The target is the transcriptional regulator MraZ from Shewanella denitrificans: MFRGASAINMDAKGRIAIPMRYRDQLHVHGTGVIVITIDIQSQCLLIYPLQEWELIEAKLLTLSDTNPVERSFKRRLLGHAHECELDSHGRVLVPPTLRQYAGLDKKAMLVGLLNKFELWDEAAWQQQMDDSQTLIQSQDLSSQDRLADFSL

The starting design is a 70-residue minibinder: SRALTPEEQARLRAKLAEHFPPEEVARRMARLRRLGDSDEARRIAQAFRYFEARGMKSRRAYQILFDALN

A model of the two together, with the target as the first chain:
Amino acid sequence: MFRGASAINMDAKGRIAIPMRYRDQLHVHGTGVIVITIDIQSQCLLIYPLQEWELIEAKLLTLSDTNPVERSFKRRLLGHAHECELDSHGRVLVPPTLRQYAGLDKKAMLVGLLNKFELWDEAAWQQQMDDSQTLIQSQDLSSQDRLADFSL
Amino acid sequence: SRALTPEEQARLRAKLAEHFPPEEVARRMARLRRLGDSDEARRIAQAFRYFEARGMKSRRAYQILFDALN
Repeated sequence: MFRGASAINMDAKGRIAIPMRYRDQLHVHGTGVIVITIDIQSQCLLIYPLQEWELIEAKLLTLSDTNPVERSFKRRLLGHAHECELDSHGRVLVPPTLRQYAGLDKKAMLVGLLNKFELWDEAAWQQQMDDSQTLIQSQDLSSQDRLADFSL
Repeated sequence: SRALTPEEQARLRAKLAEHFPPEEVARRMARLRRLGDSDEARRIAQAFRYFEARGMKSRRAYQILFDALN
């Protein structure tokens, strides 16, 4: 399972190096193959090990092809999905269209989220952290459904 | 796409039985039969065929169908 945020650099060709601590898991769970797609709600990328992506695809197959929201959700997530392979140095090329979507240039943040990563432009990640702090501070957490009884 | 054939339903039942209690599997299979040739039944069929095509056999994979048939 993946955790924490790692500052990483994208090289001139658009490659990122996956931190060493994750490479074994990516080989066990996808033979070094990952899937990169867009996040639906944020301007960041989602990175899945292949076996985790296959579970996501199965869930998407249970969604309606005729409901407009569900169809649009499937189209965006699947239509931007790219199967990518880590090279012998643990690097992966992020497709140019996905780099443009996420505003990726040089400085990026790779964020572990249990079964996947998010890949953010570094400045956008900082803005997201500031926005989420403001959101949490503006909310009565006891009134939020699943958070009301949640303790740290 | 089309609903699962009786042969496919038997394979799905067998796979669910590998991971889940018999009474819960029976409830899901009854739910599937009540769906008939509906759009929901066809989506279940697509997901099951995806599992078979990919050789997916884990409890995590079949939990998706188990939950969808709840």

The site is a helical stretch of the target, from E52 to T62, and the loop that follows it. From the binder's third helix, R43 reaches target T62, L63 and S64, Y50 lies across target E54, E57, A58 and L61, F51 rests on target A58, and R54 forms a salt bridge with target E54. The binder's M56, in a loop, meets target E54 and L55. From its fourth helix, R60 pairs with target E52, and I64 sits against target L55 and K59. Below, residues belong to the binder unless marked as the target's. Every structure and binding effect described here is computed, and none is measured.

The first candidate makes the change M56K, replacing the loop methionine that lies against target E54 and L55. The predicted effect is strongly positive, and this becomes the best design so far. The lysine keeps those contacts while adding a salt bridge to target E54 and a hydrogen bond to the backbone of target Q51. Elsewhere, F51 now reaches target L55 and A68 reaches target T62. Lysine probably suits this spot because its long carbon chain can stand in for methionine while its charged tip meets an acidic neighbour.

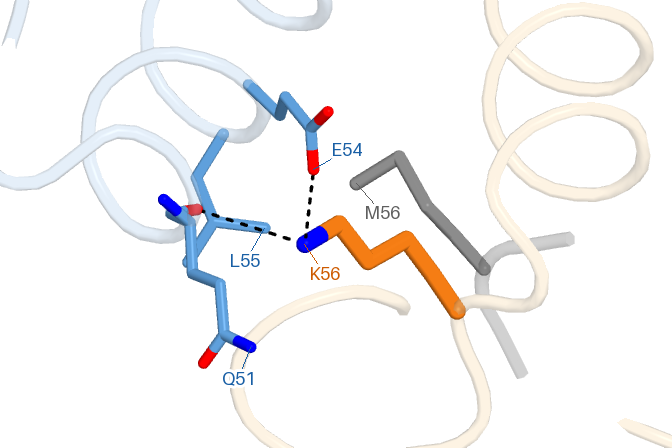
M56K, with the old side chain in gray, the new one in orange, and target Q51, E54 and L55 in blue. Here and below, any dashes link polar atoms that lie close in one sampled model; the text follows the consensus of the predictions, so the two can differ.

R60Y replaces the arginine that pairs with target E52 and leans on target L55. It is predicted to be strongly deleterious and is dropped. The binder can no longer be placed on the target with confidence. Tyrosine carries no positive charge, so loss of the salt bridge is a likely cause, though its rigid ring may also fit poorly.

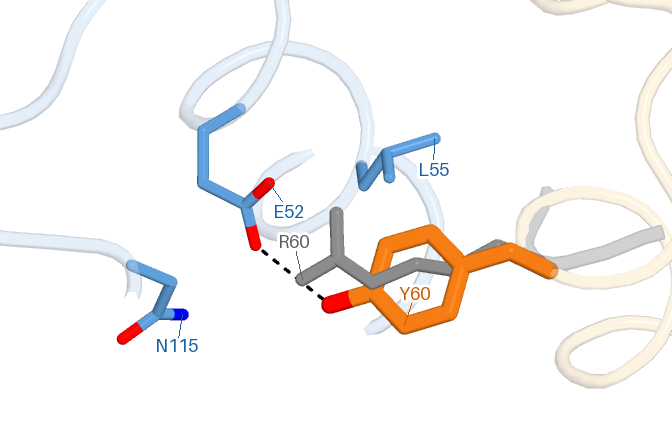
R60Y beside target E52, L55 and N115.

I64F puts an aromatic ring where isoleucine meets target L55 and K59. Its predicted effect is strongly negative, so I64 stays. No reliable bound arrangement emerges. Both side chains are hydrophobic, which suggests that size and shape matter here.

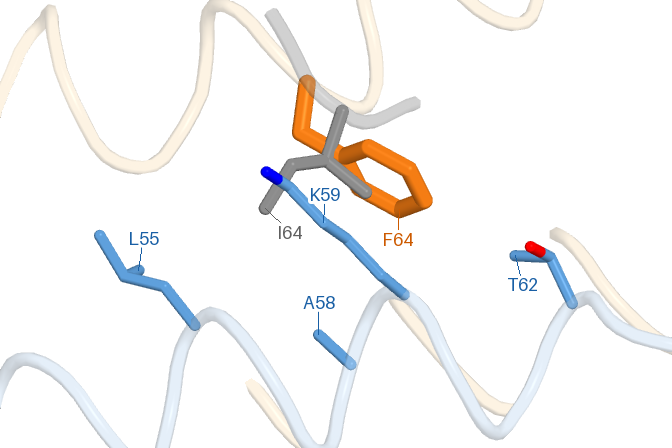
I64F with target L55, A58, K59 and T62.

The next candidate combines A17E, in the first helix and without lasting target contact, with A47V, where alanine only grazes target A58, L61 and T62. The pair is predicted to be neutral and is not kept. Valine settles against target L61, but R43 loses its contact and backbone hydrogen bond with target L63, and F51 leaves target L55. The gain and losses may cancel.

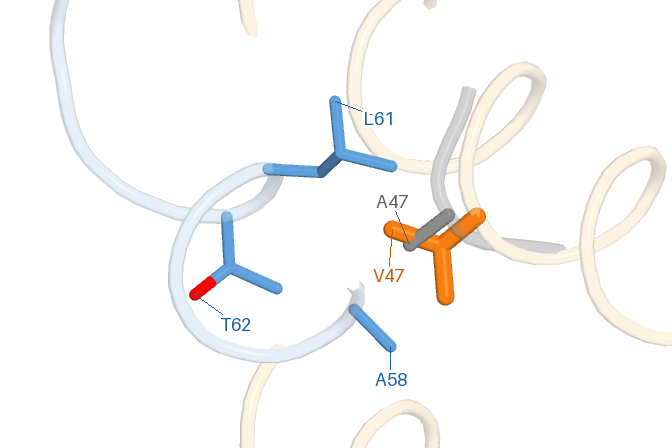
A47V facing target A58, L61 and T62.

R43K, Y50Q, F51N and R60T come together. R43 hydrogen-bonds to the backbone of target T62 and L63, the two rings cover the target helix around A58, and R60 pairs with target E52. This set is predicted to be highly deleterious and is discarded. The model finds no dependable complex. Trading the rings for smaller polar groups while removing a salt bridge plausibly takes away too much, but no single change can be blamed.

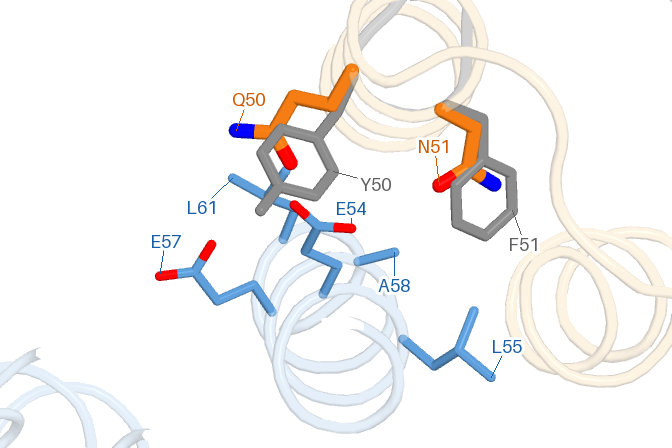
Y50Q and F51N, laid onto the earlier design's pose, with target E54, L55, E57, A58 and L61.

Q46M alters a third-helix glutamine that just brushes target L61. The predicted effect is neutral, and Q46 remains. Methionine makes the same faint contact, so its more hydrophobic side chain seems to find little to cover.

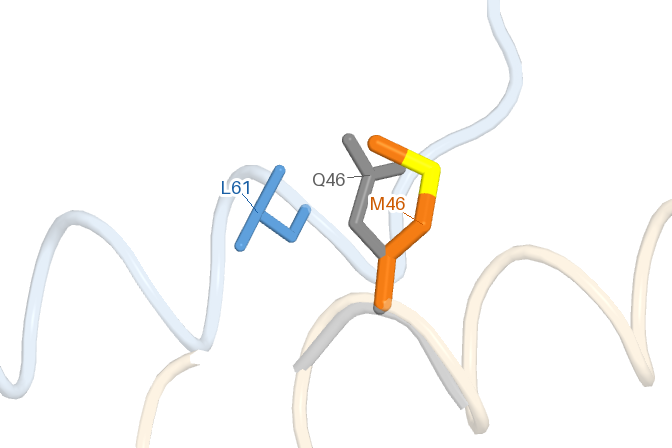
Q46M near target L61.

Another candidate carries R43E, Q46N, Y50I and K56E. R43 holds the target backbone at T62 and L63, Q46 skims target L61, Y50 hydrogen-bonds to target E57, and K56 pairs with target E54. A large negative effect is predicted, and none of the changes is kept. The binder's placement becomes uncertain. Glutamate cannot donate arginine's hydrogen bonds, and at position 56 it would face a like charge. Either could contribute, as could the missing tyrosine.

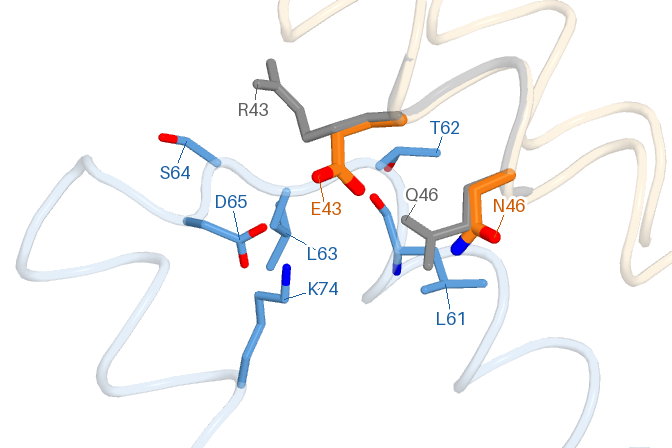
R43E and Q46N, laid onto the earlier design's pose, with target L61, T62, L63, S64, D65 and K74.

A47V is now paired with F51I. The alanine lightly touches target A58, L61 and T62, while the phenylalanine rests on target L55 and A58. Together they are predicted to be beneficial, and both join K56 in the best design so far. V47 contacts target L61 and T62, and I51 keeps target A58, although R43 draws away from target L63 and no longer lies against target T62. Since the earlier candidate containing A47V was neutral, F51I or the combination probably matters. The contacts alone do not explain the gain.

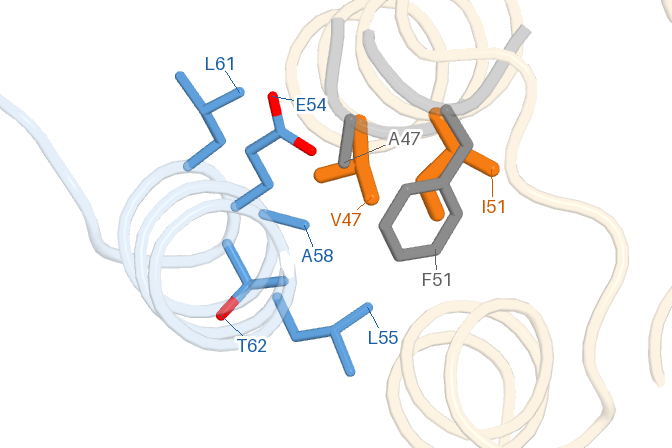
A47V and F51I with target E54, L55, A58, L61 and T62.

Q46I places a branched hydrophobic residue where glutamine skims target L61. The predicted effect is strongly negative, so glutamine stays. I46 makes firmer contact with target L61, but I51 loses target A58. A closer fit at this edge may shift the third helix away from its other contacts.

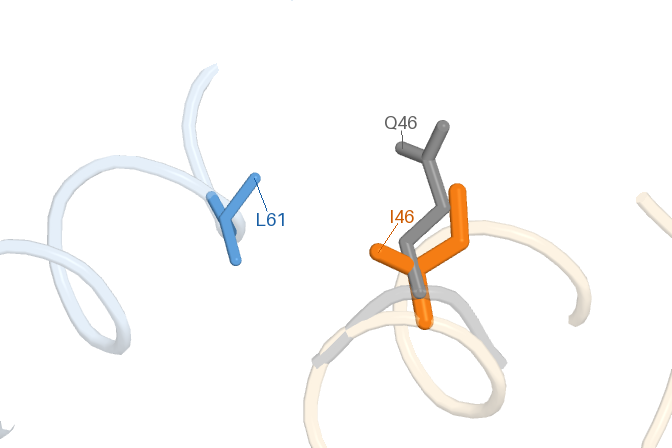
Q46I beside target L61.

R59K exchanges a fourth-helix arginine that has no regular partner on the target. It is predicted to be neutral and is not adopted. Lysine finds no partner either and preserves the charge, which probably explains the indifference.

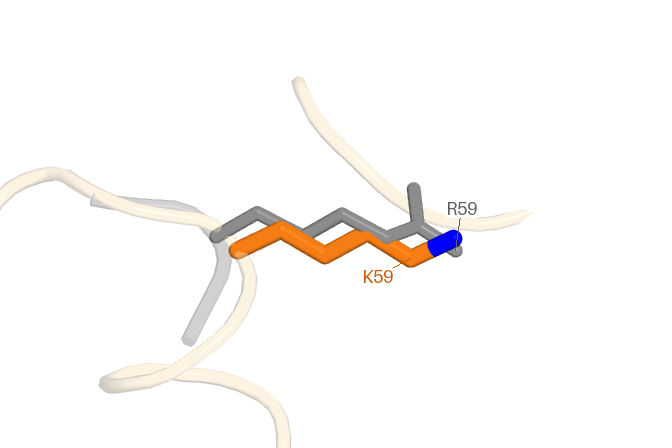
R59K, with no target residue close enough to draw.

Q46W brings the largest aromatic side chain to the glutamine position bordering target L61. This change is predicted to be strongly deleterious and is set aside. Tryptophan lies against target L61, and the contacts offer no clear reason for the penalty. Flexible methionine is tolerated here while isoleucine and tryptophan are not, so rigid bulk may be the difficulty.

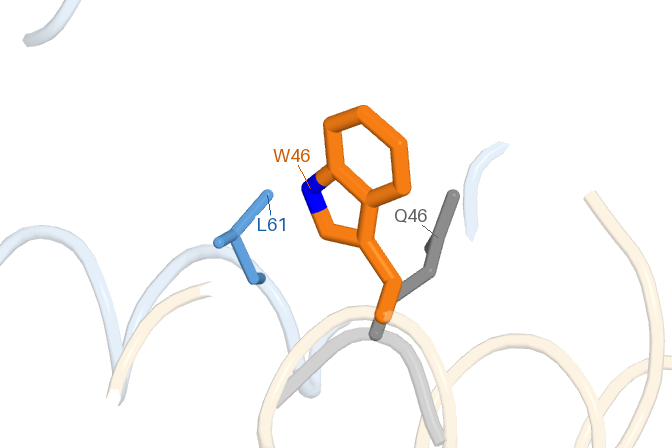
Q46W next to target L61.

V47Y, R54Y, K56I and A61Y form the next candidate. V47 sits on target L61 and T62, R54 and K56 both pair with target E54, and A61 grazes target L55. Their joint predicted effect is strongly negative, and the best design so far stands. No trustworthy placement is found. Possible causes are the loss of charged partners for target E54 and crowding where tyrosines replace small residues.

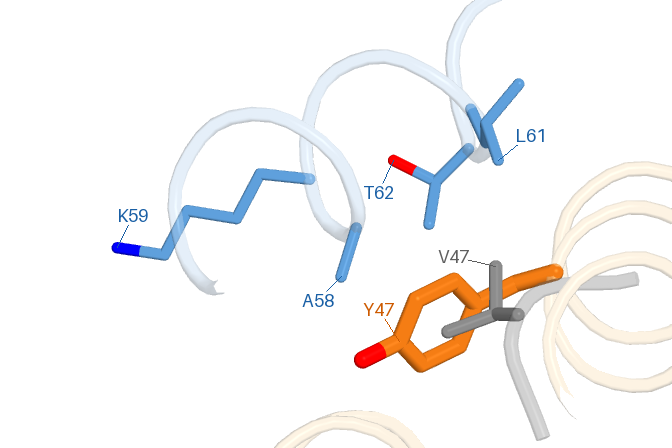
V47Y with target A58, K59, L61 and T62.

E18R changes a first-helix residue with no stable target contact, and it comes with K56M, which removes the lysine bonded to target Q51 and E54. The pair is predicted to be neutral and is not carried forward. R18 stays off the target, M56 lies against target E54 and L55, and I51 loses target A58. Lysine's large early advantage may therefore depend on the surrounding sequence, although compensation by E18R cannot be excluded.

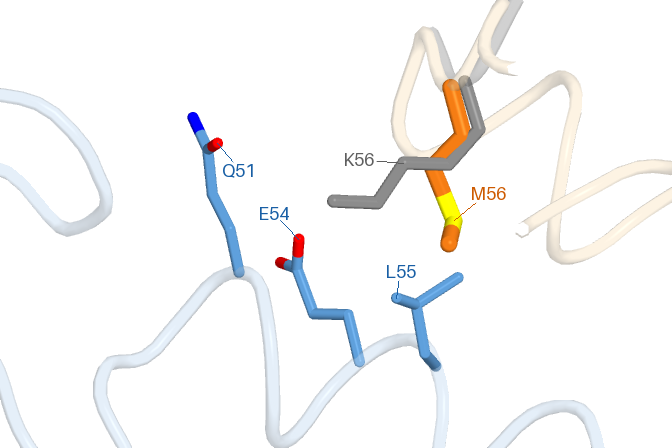
K56M with target Q51, E54 and L55.

I51V, K56Q, R60K and I64W are tried as a group. I51 touches target A58, K56 and R60 pair with target E54 and E52 respectively, and I64 nestles among target L55, A58 and K59. The group is predicted to be highly deleterious and is dropped. Its bound position cannot be assigned with confidence. Given the result for I64F, the still larger tryptophan is a reasonable suspect, but its effect is not isolated.

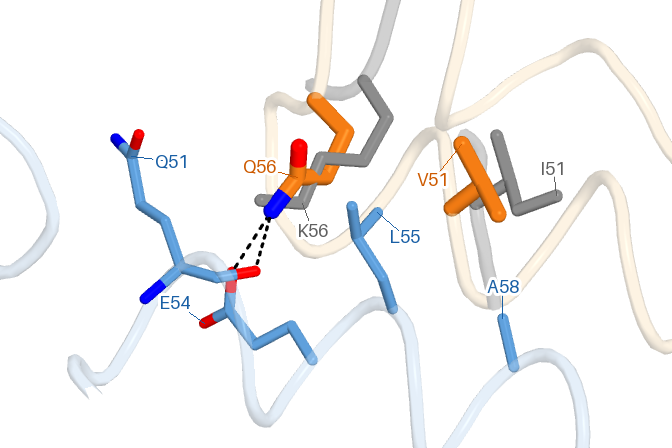
K56Q and I51V with target Q51, E54, L55 and A58.

A17E is tested alone, at an alanine that makes no consistent contact with the target. Its predicted effect is neutral, and A17 is retained. Glutamate also stays clear of the interface. This suggests that A17E was not masking a benefit from A47V when the two were paired.

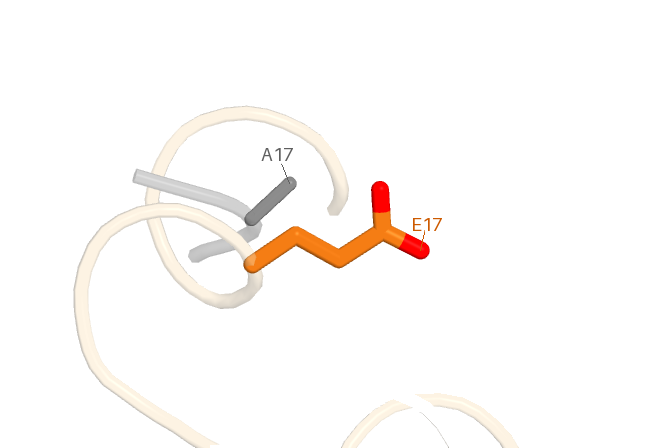
A17E, with no target residue near enough to be shown.

Another candidate combines E24A, V47A, K56M and F66L. E24, in the second helix, and F66, in the fourth, lack lasting target contacts, whereas V47 meets target L61 and T62 and K56 bonds to target Q51 and E54. The predicted effect is positive, and all four changes are kept. A24 and L66 remain off the interface, A47 touches it only lightly, and M56 rests on target E54. R43 again lies against target T62 and L63, A68 reaches target T62, and R60 leaves target L55. The binder may sit better near the target loop, but the gain cannot be assigned to any one change.

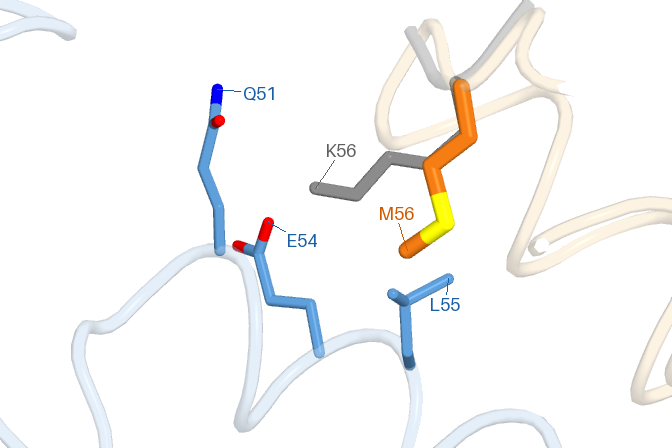
K56M beside target Q51, E54 and L55.

R43L, Y50F, M56R and I64P are made together. R43 hydrogen-bonds to the backbone of target T62, Y50 spans the target helix and bonds to its E57, M56 rests on target E54, and I64 sits among target L55, A58 and K59. The candidate is predicted to be strongly deleterious, leaving the best design so far unchanged. No convincing complex takes shape. Leucine and phenylalanine cannot make the side-chain hydrogen bonds of the residues they replace, and proline may distort the fourth helix, but these possible causes cannot be separated.

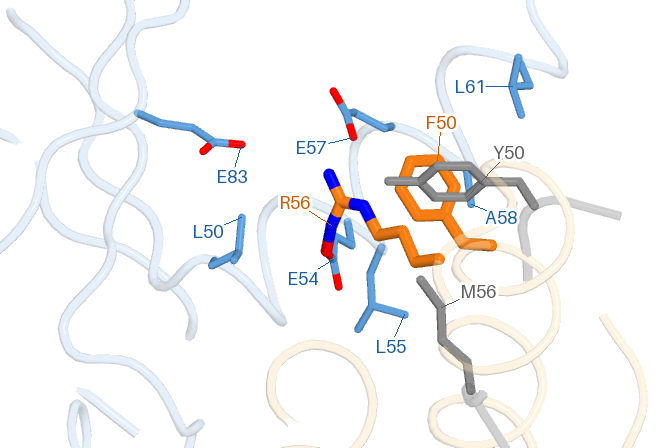
Y50F and M56R with target L50, E54, L55, E57, A58, L61 and E83.

The best design overall is the candidate that brings in E24A, V47A, K56M and F66L: SRALTPEEQARLRAKLAEHFPPEAVARRMARLRRLGDSDEARRIAQAFRYIEARGMKSRRAYQILLDALN

Its predicted binding is far better than that of the starting design. Positions 47 and 56 have returned to their original residues, leaving E24A, F51I and F66L as the net changes. Of these, only I51 steadily contacts the target, and none was tested alone.

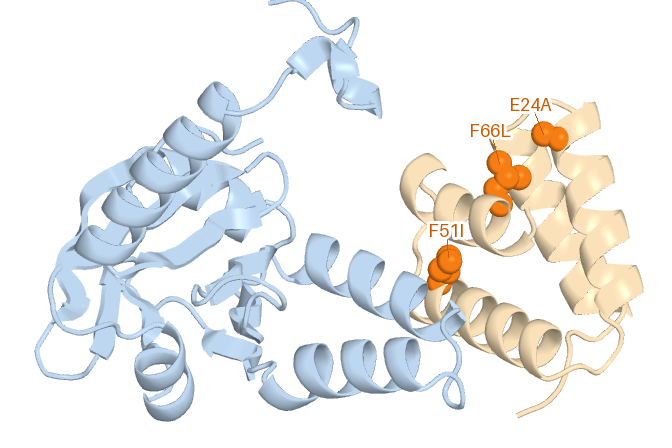
The whole final complex, with the target in pale blue, the binder in pale orange, and side chains that differ from the start as orange spheres.

Against this target, the predictions favor a binder that covers the hydrophobic face of the target helix and places polar partners around it. Isoleucines at 51 and 64 suit the middle, around target A58, while a tyrosine at 50 spans the helix and hydrogen-bonds to target E57. Arginines at 54 and 60 answer target E54 and E52, and at the far end R43 bonds to the backbone of target T62, with the small A68 alongside. Support for R60 and I64 comes from single changes, whereas that for R43, Y50 and R54 rests on contacts and grouped changes. Position 47 accepts alanine or valine, and position 56 lysine or methionine, with lysine clearly preferred in the starting sequence.

The predictions argue against aromatic rings at 60 or 64, against isoleucine or tryptophan at 46, and against sets of changes that leave target E52 or E54 without a positively charged partner. They also give little reason to pursue an extra contact for its own sake, since closer contact with target L61 accompanies beneficial, neutral and deleterious candidates alike.